Q: What is the target, and where does the binder sit?

A: It is a deaminase from Bacteroidaceae, possibly just one domain. The site spans helix, strand and loop, mixing exposed charges with aromatic and other nonpolar side chains.

Q: Here is the target: MARVQVFAVLSLDGCLSEKKGDACWALRPESYDIGKLFDVADYELTPVYPTSRLAENKSESLFLIEATHDTTDYINGLMRLQLIDEIILYTVPFIAGTGCHLFKANLPTSNWNLVEKKEYNGGILRTIYRKKNIQE

And the starting design, a 65-residue minibinder: PSPEEELARLRAAYERFRAFVKPFQELYLKGEVSDAEGDKMADLFMEIEHELKAQIRAARAKVQQ

A model of the two together, with the target as the first chain:
């Protein structure tokens, strides 16, 4: 079955970075092992890819999608369909106070295992969560 | 060209491909591309991506030897 990873850069209060302007805290892809995420993934998943096609994908391919303002609705749809296998969070030490949240209201309750954590200079923390088997 | 130079060239090509694809994704999100056209575009982009990622992985293996 195809595996799906979401990675996101979130403020302490769970906000995504804006594309431009005062609320832009995007991380450089040359740093924080972000390039490795893209190198390891077989495909970058985009909202053009139908969720039904992803659900029926029997390959062992690894799909990676970055959470941004433009992908958050698609990603929340994947969460409601239980199609996300791993969540990779970069938490930056910043409170946005307002903004676009990755996790929308009314998502189904689900359990996740912390499988990796790594600290970076500047108070940035990467955590990787893997979805628990539903039958547990 | 060295294995390191080939890997760098391929990564640069991949980044240019991603930058090229991004405007089409934006059109799809605005509803300016039909579902049928969006599916055809996704198929083509995935074929190209598959080829580039395979070349990148092979080049990385040579650098690590």
């Amino acid at each position: 079955m195809a595996r799906v990873q979401v990675f996101a850069v979130l403020s302490l209060d769970g906000c995504l970075s804006e594309k431009k302007g005062d609320a832009c805290w995007a991380l450089r892809p040359e740093s924080y092992d972000i390039g490795k995420l893209f190198d390891v993934a077989d495909y970058e998943l985009t909202p053009v890819y139908p969720t039904s096609r992803l659900a029926e994908n029997k390959s062992e391919s690894l799909f990676l999608i970055e959470a941004t303002h433009d992908t958050t609705d698609y990603i929340n749809g994947l969460m409601r369909l239980q199609l996300i296998d791993e969540i990779i969070l970069y938490t930056v030490p910043f409170i946005a106070g307002t903004g676009c949240h990755l996790f929308k209201a009314n998502l189904p309750t689900s359990n996740w295992n912390l499988v990796e954590k790594k600290e970076y200079n500047g108070g940035i923390l990467r955590t990787i969560y893997r979805k628990k088997n539903i039958q547990e | 060209p060295s294995p390191e130079e080939e890997l760098a060239r391929l990564r640069a090509a991949y980044e240019r491909f991603r930058a090229f694809v991004k405007p089409f994704q934006e059109l799809y999100l605005k509803g300016e591309v039909s579902d049928a056209e969006g599916d055809k575009m996704a198929d083509l982009f995935m074929e190209i991506e598959h080829e580039l990622k395979a070349q990148i992985r092979a080049a990385r293996a040579k650098v690590q030897q």

How do they meet?

A: Two binder helices lie against target residues running mainly from F38 to R53. All structures and binding outcomes here come from computation, not from experiment.

Q: The first trial is D39A, in the binder's second helix. Would you keep it or drop it?

A: Keep it; predicted binding improves. Aspartate and alanine both only graze target R53, so the contacts don't explain the gain. Alanine's greater liking for helices may contribute. This becomes the best design so far.

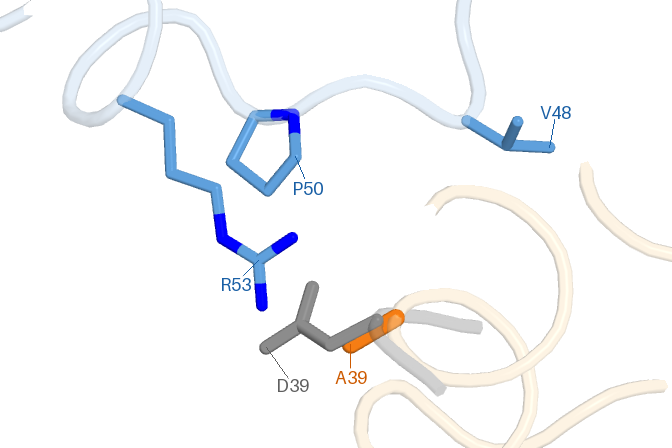
D39A near target V48, P50 and R53, with the old side chain gray, the new one orange and target residues blue. Here and below, any dashes link polar atoms that lie close in one sampled model; a bond that most other predictions lack is treated as absent in the text.

Q: Would A39Y, at the same position, disrupt binding?

A: No, predicted binding looks undisturbed. Tyrosine rests against target P50, whereas alanine only brushes target R53. There seems to be room for a ring but no clear reward, so A39 stays.

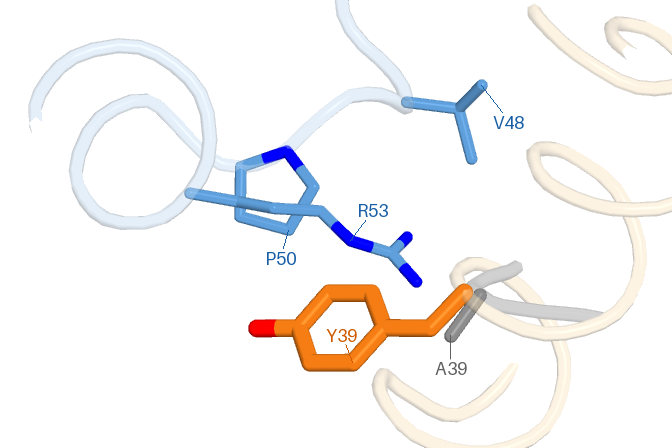
A39Y beside target V48, P50 and R53.

Q: Is R18W/G38E/E49Y worse at binding than the best design so far?

A: Yes, it is predicted to be far worse, with no reliable placement on the target. Binder R18 loses its means of pairing with target E44 and E66, E49 gives up the carboxylate that hydrogen-bonds to target E44's backbone, and G38 gains bulk and charge near target V48. Any of these could be responsible.

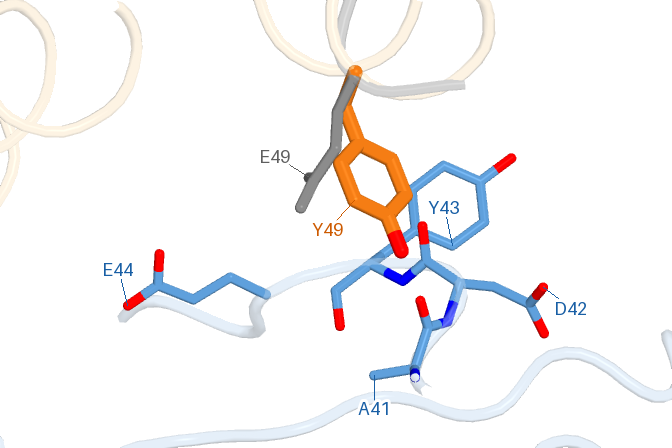
E49Y, laid onto the earlier design's pose, with target A41, D42, Y43 and E44.

Q: Would you keep or drop K22Y, in the first helix?

A: Drop it; predicted binding suffers. The lysine has no lasting target contact, while tyrosine lies against target E44 and hydrogen-bonds to it. Those new contacts don't account for the decline, though losing a positive charge near an acidic patch might.

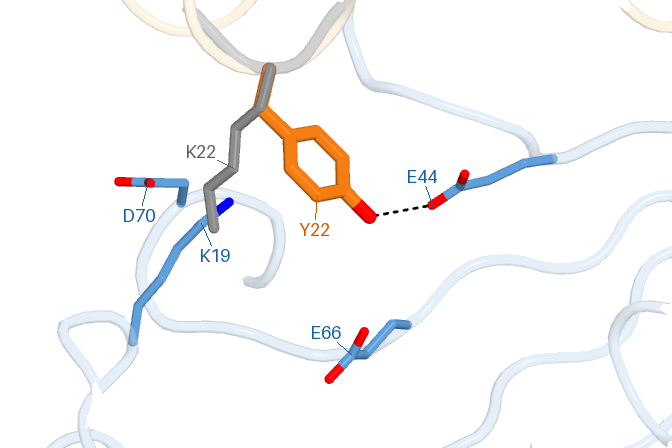
K22Y with target K19, E44, E66 and D70.

Q: Would K53L disrupt binding?

A: Yes, predicted binding is badly disrupted, and the model cannot settle on a pose. Binder K53, in the second helix, hydrogen-bonds to the backbone of target F38 and A41. Its amino group suits exposed carbonyl oxygens, and leucine has no such donor to offer.

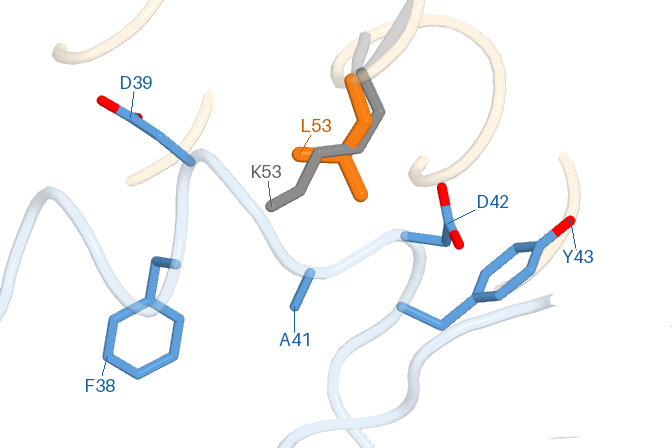
K53L, placed on the earlier design's pose, near target F38, A41 and D42.

Q: Is E49L worse than the best design so far?

A: Yes, far worse in the prediction, with no dependable pose. Binder E49 leans on target Y43 and hydrogen-bonds to the backbone of target E44. Leucine could supply nonpolar contact but not that bond, which suggests the polar tip matters.

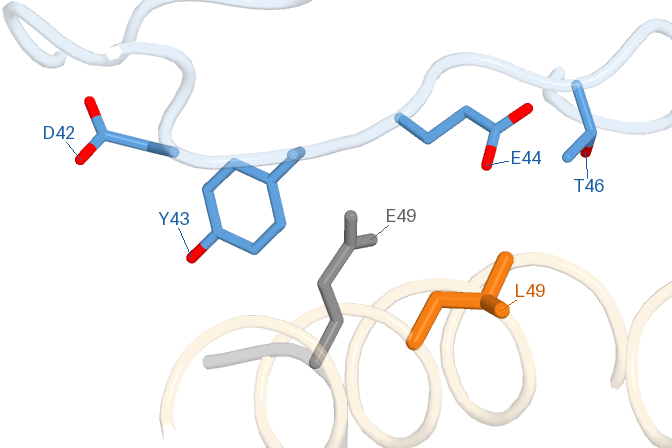
E49L with target D42, Y43, E44 and T46.

Q: Would you keep K53F or drop it?

A: Drop it; predicted binding falls steeply and the placement becomes uncertain. Like leucine, phenylalanine cannot replace the lysine's hydrogen bonds to the backbone of target F38 and A41. A larger nonpolar surface appears to be no substitute.

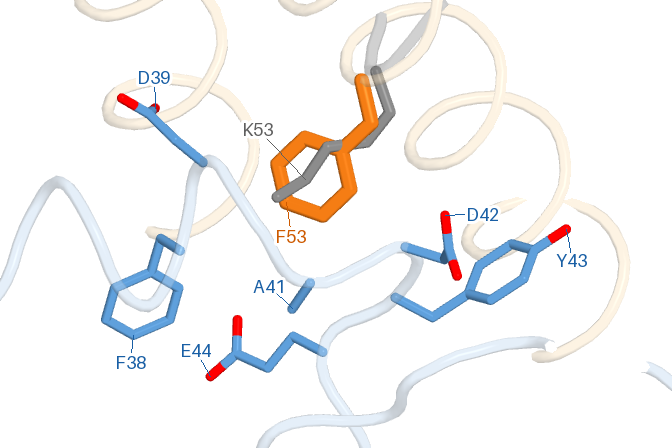
K53F, overlaid on the earlier design's pose, among target F38, A41, D42 and Y43.

Q: Would R60Y disrupt binding?

A: Yes, predicted binding is weakened, though less severely than with K53F, and the pose is in doubt. Binder R60, late in the second helix, hydrogen-bonds to the backbone of target D39. A flexible, positive side chain probably suits this acidic edge better than a neutral ring.

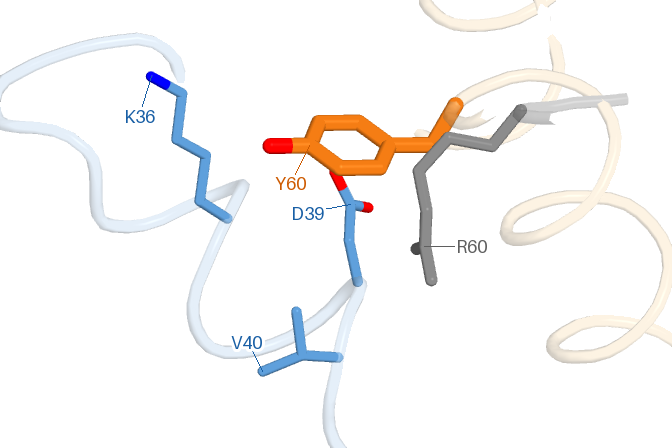
R60Y near target K36, D39 and V40.

Q: Is R18F worse than the best design so far?

A: Yes, it is computed to be far worse, with no trustworthy pose. Binder R18, in the first helix, lies against target F38 while forming salt bridges with target E44 and E66. Phenylalanine could offer packing but no charge, so the salt bridges are the likely loss.

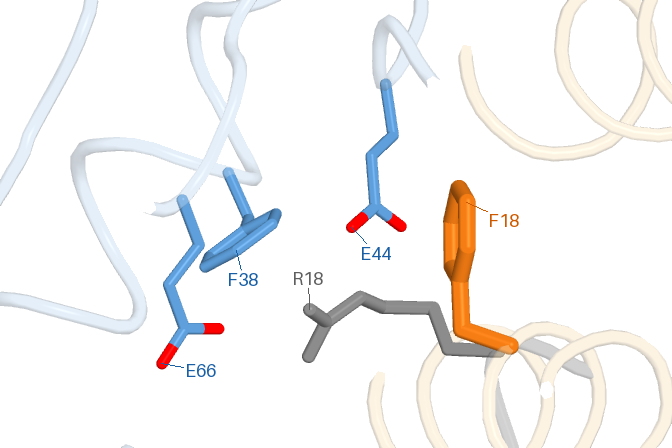
R18F, set onto the earlier design's pose, with target F38, E44 and E66.

Q: Would you keep or drop K22Y/Q25M/R57N?

A: Keep it; predicted binding improves, and all three changes carry forward. Binder Y22 again touches and hydrogen-bonds to target E44. M25 retains glutamine's contact with target T46 and adds P47, a sensible partner for a nonpolar chain. N57 gives up arginine's salt bridge with target D42 and only skims target D39. Binder F24 also comes to rest on target V48.

Since K22Y alone is unfavorable, its companions seem to offset or alter its effect, but their shares can't be separated.

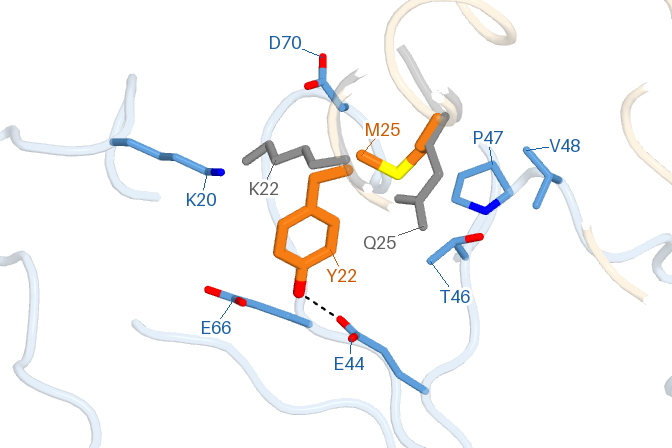
Q25M and K22Y with target E44, T46, P47, V48 and D70.

Q: Would G38A disrupt binding?

A: No, it enhances predicted binding and joins the best design so far. Binder position 38 makes only slight contact with target V48 before and after, but binder M25 gains contacts with target V48 and D70. Alanine may steady the second helix, which glycine tends to loosen, and so help the binder seat itself.

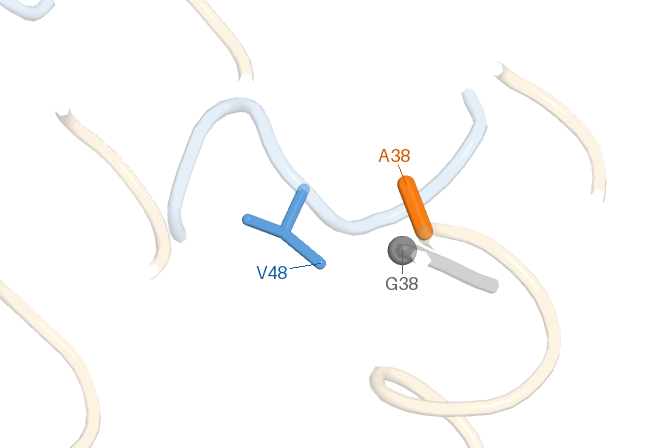
G38A beside target V48.

Q: Is H50V/K53H/R60Y worse than the best design so far?

A: Yes, far worse as modelled, and no convincing pose emerges. Before the changes, binder H50 rests on target Y43, K53 bonds to the backbone of target F38 and A41, and R60 lies against target D39. Histidine may be too short to stand in for lysine, and R60Y is unfavorable alone, but the blame can't be apportioned.

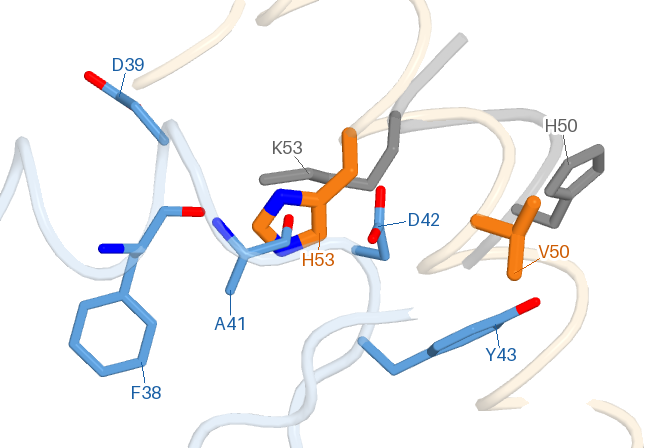
K53H and H50V near target F38, A41, D42 and Y43.

Q: Would you keep E49D or drop it?

A: Drop it; predicted binding suffers. Aspartate preserves both the contact with target Y43 and the hydrogen bond to target E44's backbone, yet binder M25 loses touch with target V48. The shorter side chain may shift the binder as it reaches for the same bond.

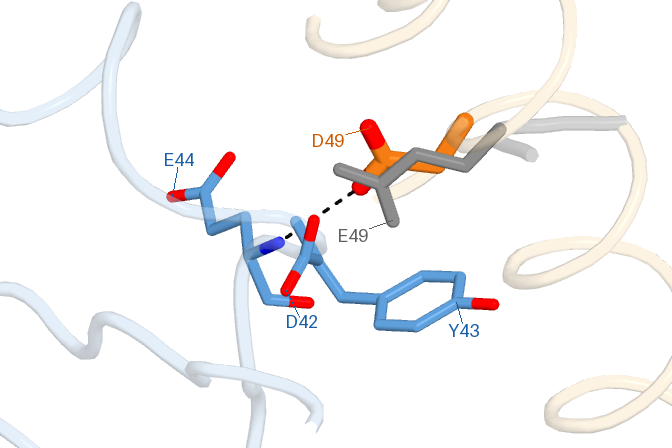
E49D with target D42, Y43 and E44.

Q: Would E49R disrupt binding?

A: Yes, severely in the prediction, leaving no credible pose. A positive charge might look attractive near target E44, but glutamate's bond is to that residue's backbone, presumably accepting a hydrogen from its amide. Arginine's side chain is a donor and cannot play that part.

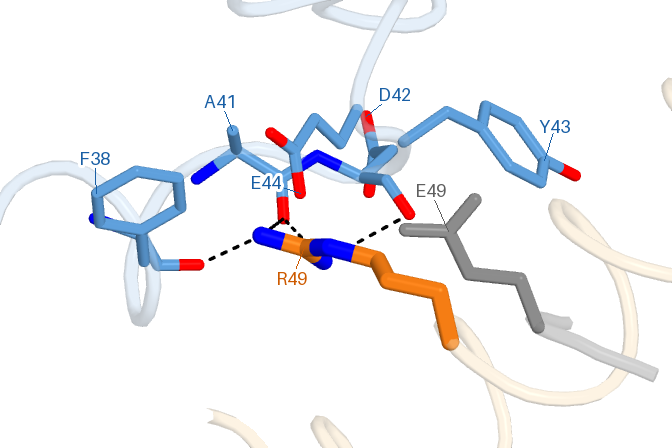
E49R among target F38, D42, Y43 and E44.

Q: Is Y28L worse than the best design so far?

A: Yes, it is expected to bind far worse, and its position on the target is unresolved. Binder Y28, in the first helix, covers target P47 and V48. Aromatic rings sit well against proline, and leucine, although nonpolar, probably lacks the broad face this loop needs.

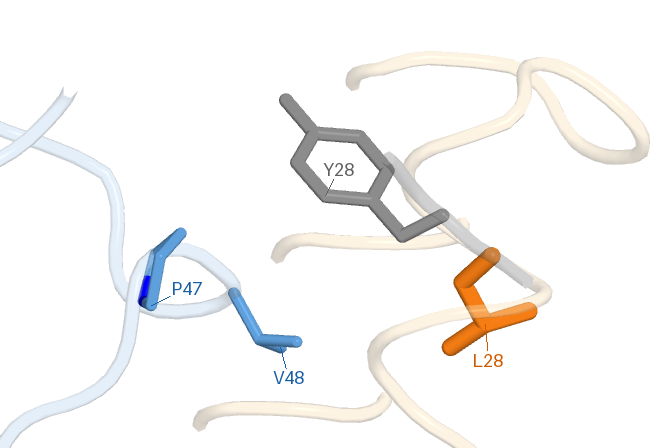
Y28L, laid onto the earlier design's pose, beside target P47 and V48.

Q: Would you keep or drop P23G/E32K?

A: Keep it; predicted binding improves greatly. Neither binder position holds a steady target contact before or after, and binder L29 even loses its contact with target P47, so the contacts don't explain the gain. Removing proline may relax the first helix, and lysine in the loop may suit a largely acidic site, but neither change is tried alone.

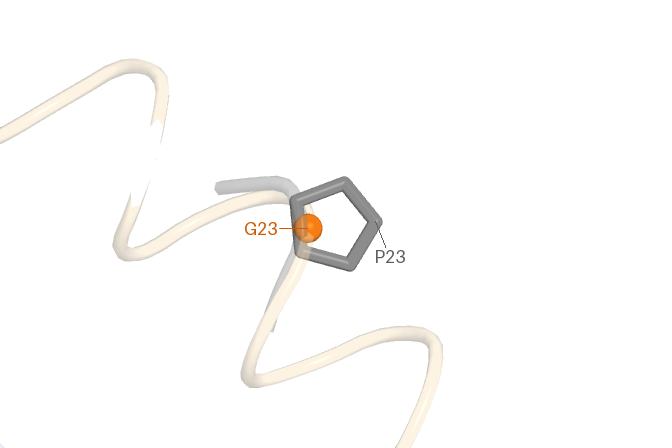
P23G, with no target residue close enough to be drawn.

Q: Which design is best overall?

A: That last one, which carries K22Y/P23G/Q25M/E32K/G38A/D39A/R57N. It is predicted to bind far better than the start, with a confidently modelled interface.

Its sequence is: PSPEEELARLRAAYERFRAFVYGFMELYLKGKVSDAEAAKMADLFMEIEHELKAQINAARAKVQQ

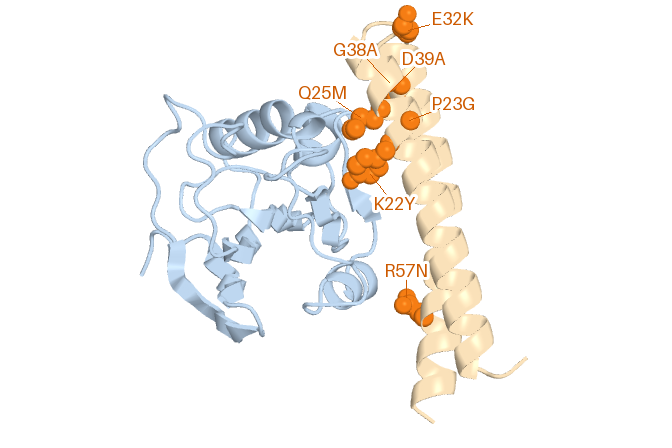
The whole final complex, with the target pale blue, the binder pale orange and side chains that differ from the start as orange spheres.

Q: What does this target want from a binder?

A: The predictions favor precise polar contacts beside a well-covered nonpolar loop. Binder R18 supplies positive charge to target E44 and E66, and K53 donates hydrogen bonds to the backbone of target F38 and A41. Position 49 needs an acceptor for target E44's backbone, with glutamate's reach preferred to aspartate's. Arginine at binder position 60 suits target D39.

Target P47 and V48 favor an aromatic ring at binder position 28, with F24 and M25 alongside. Binder M46 and H50 rest on target Y43, and binder D43 pairs with target R53, though none of these is tested alone. Alanine does well at binder positions 38 and 39, and changes away from the contact surface can matter greatly.

The predictions argue against nonpolar replacements at binder positions 18, 49 and 53, reversing the charge at 49, leucine at 28 and tyrosine at 60. They also caution against trusting an added contact by itself, since neither A39Y nor K22Y alone improves computed binding.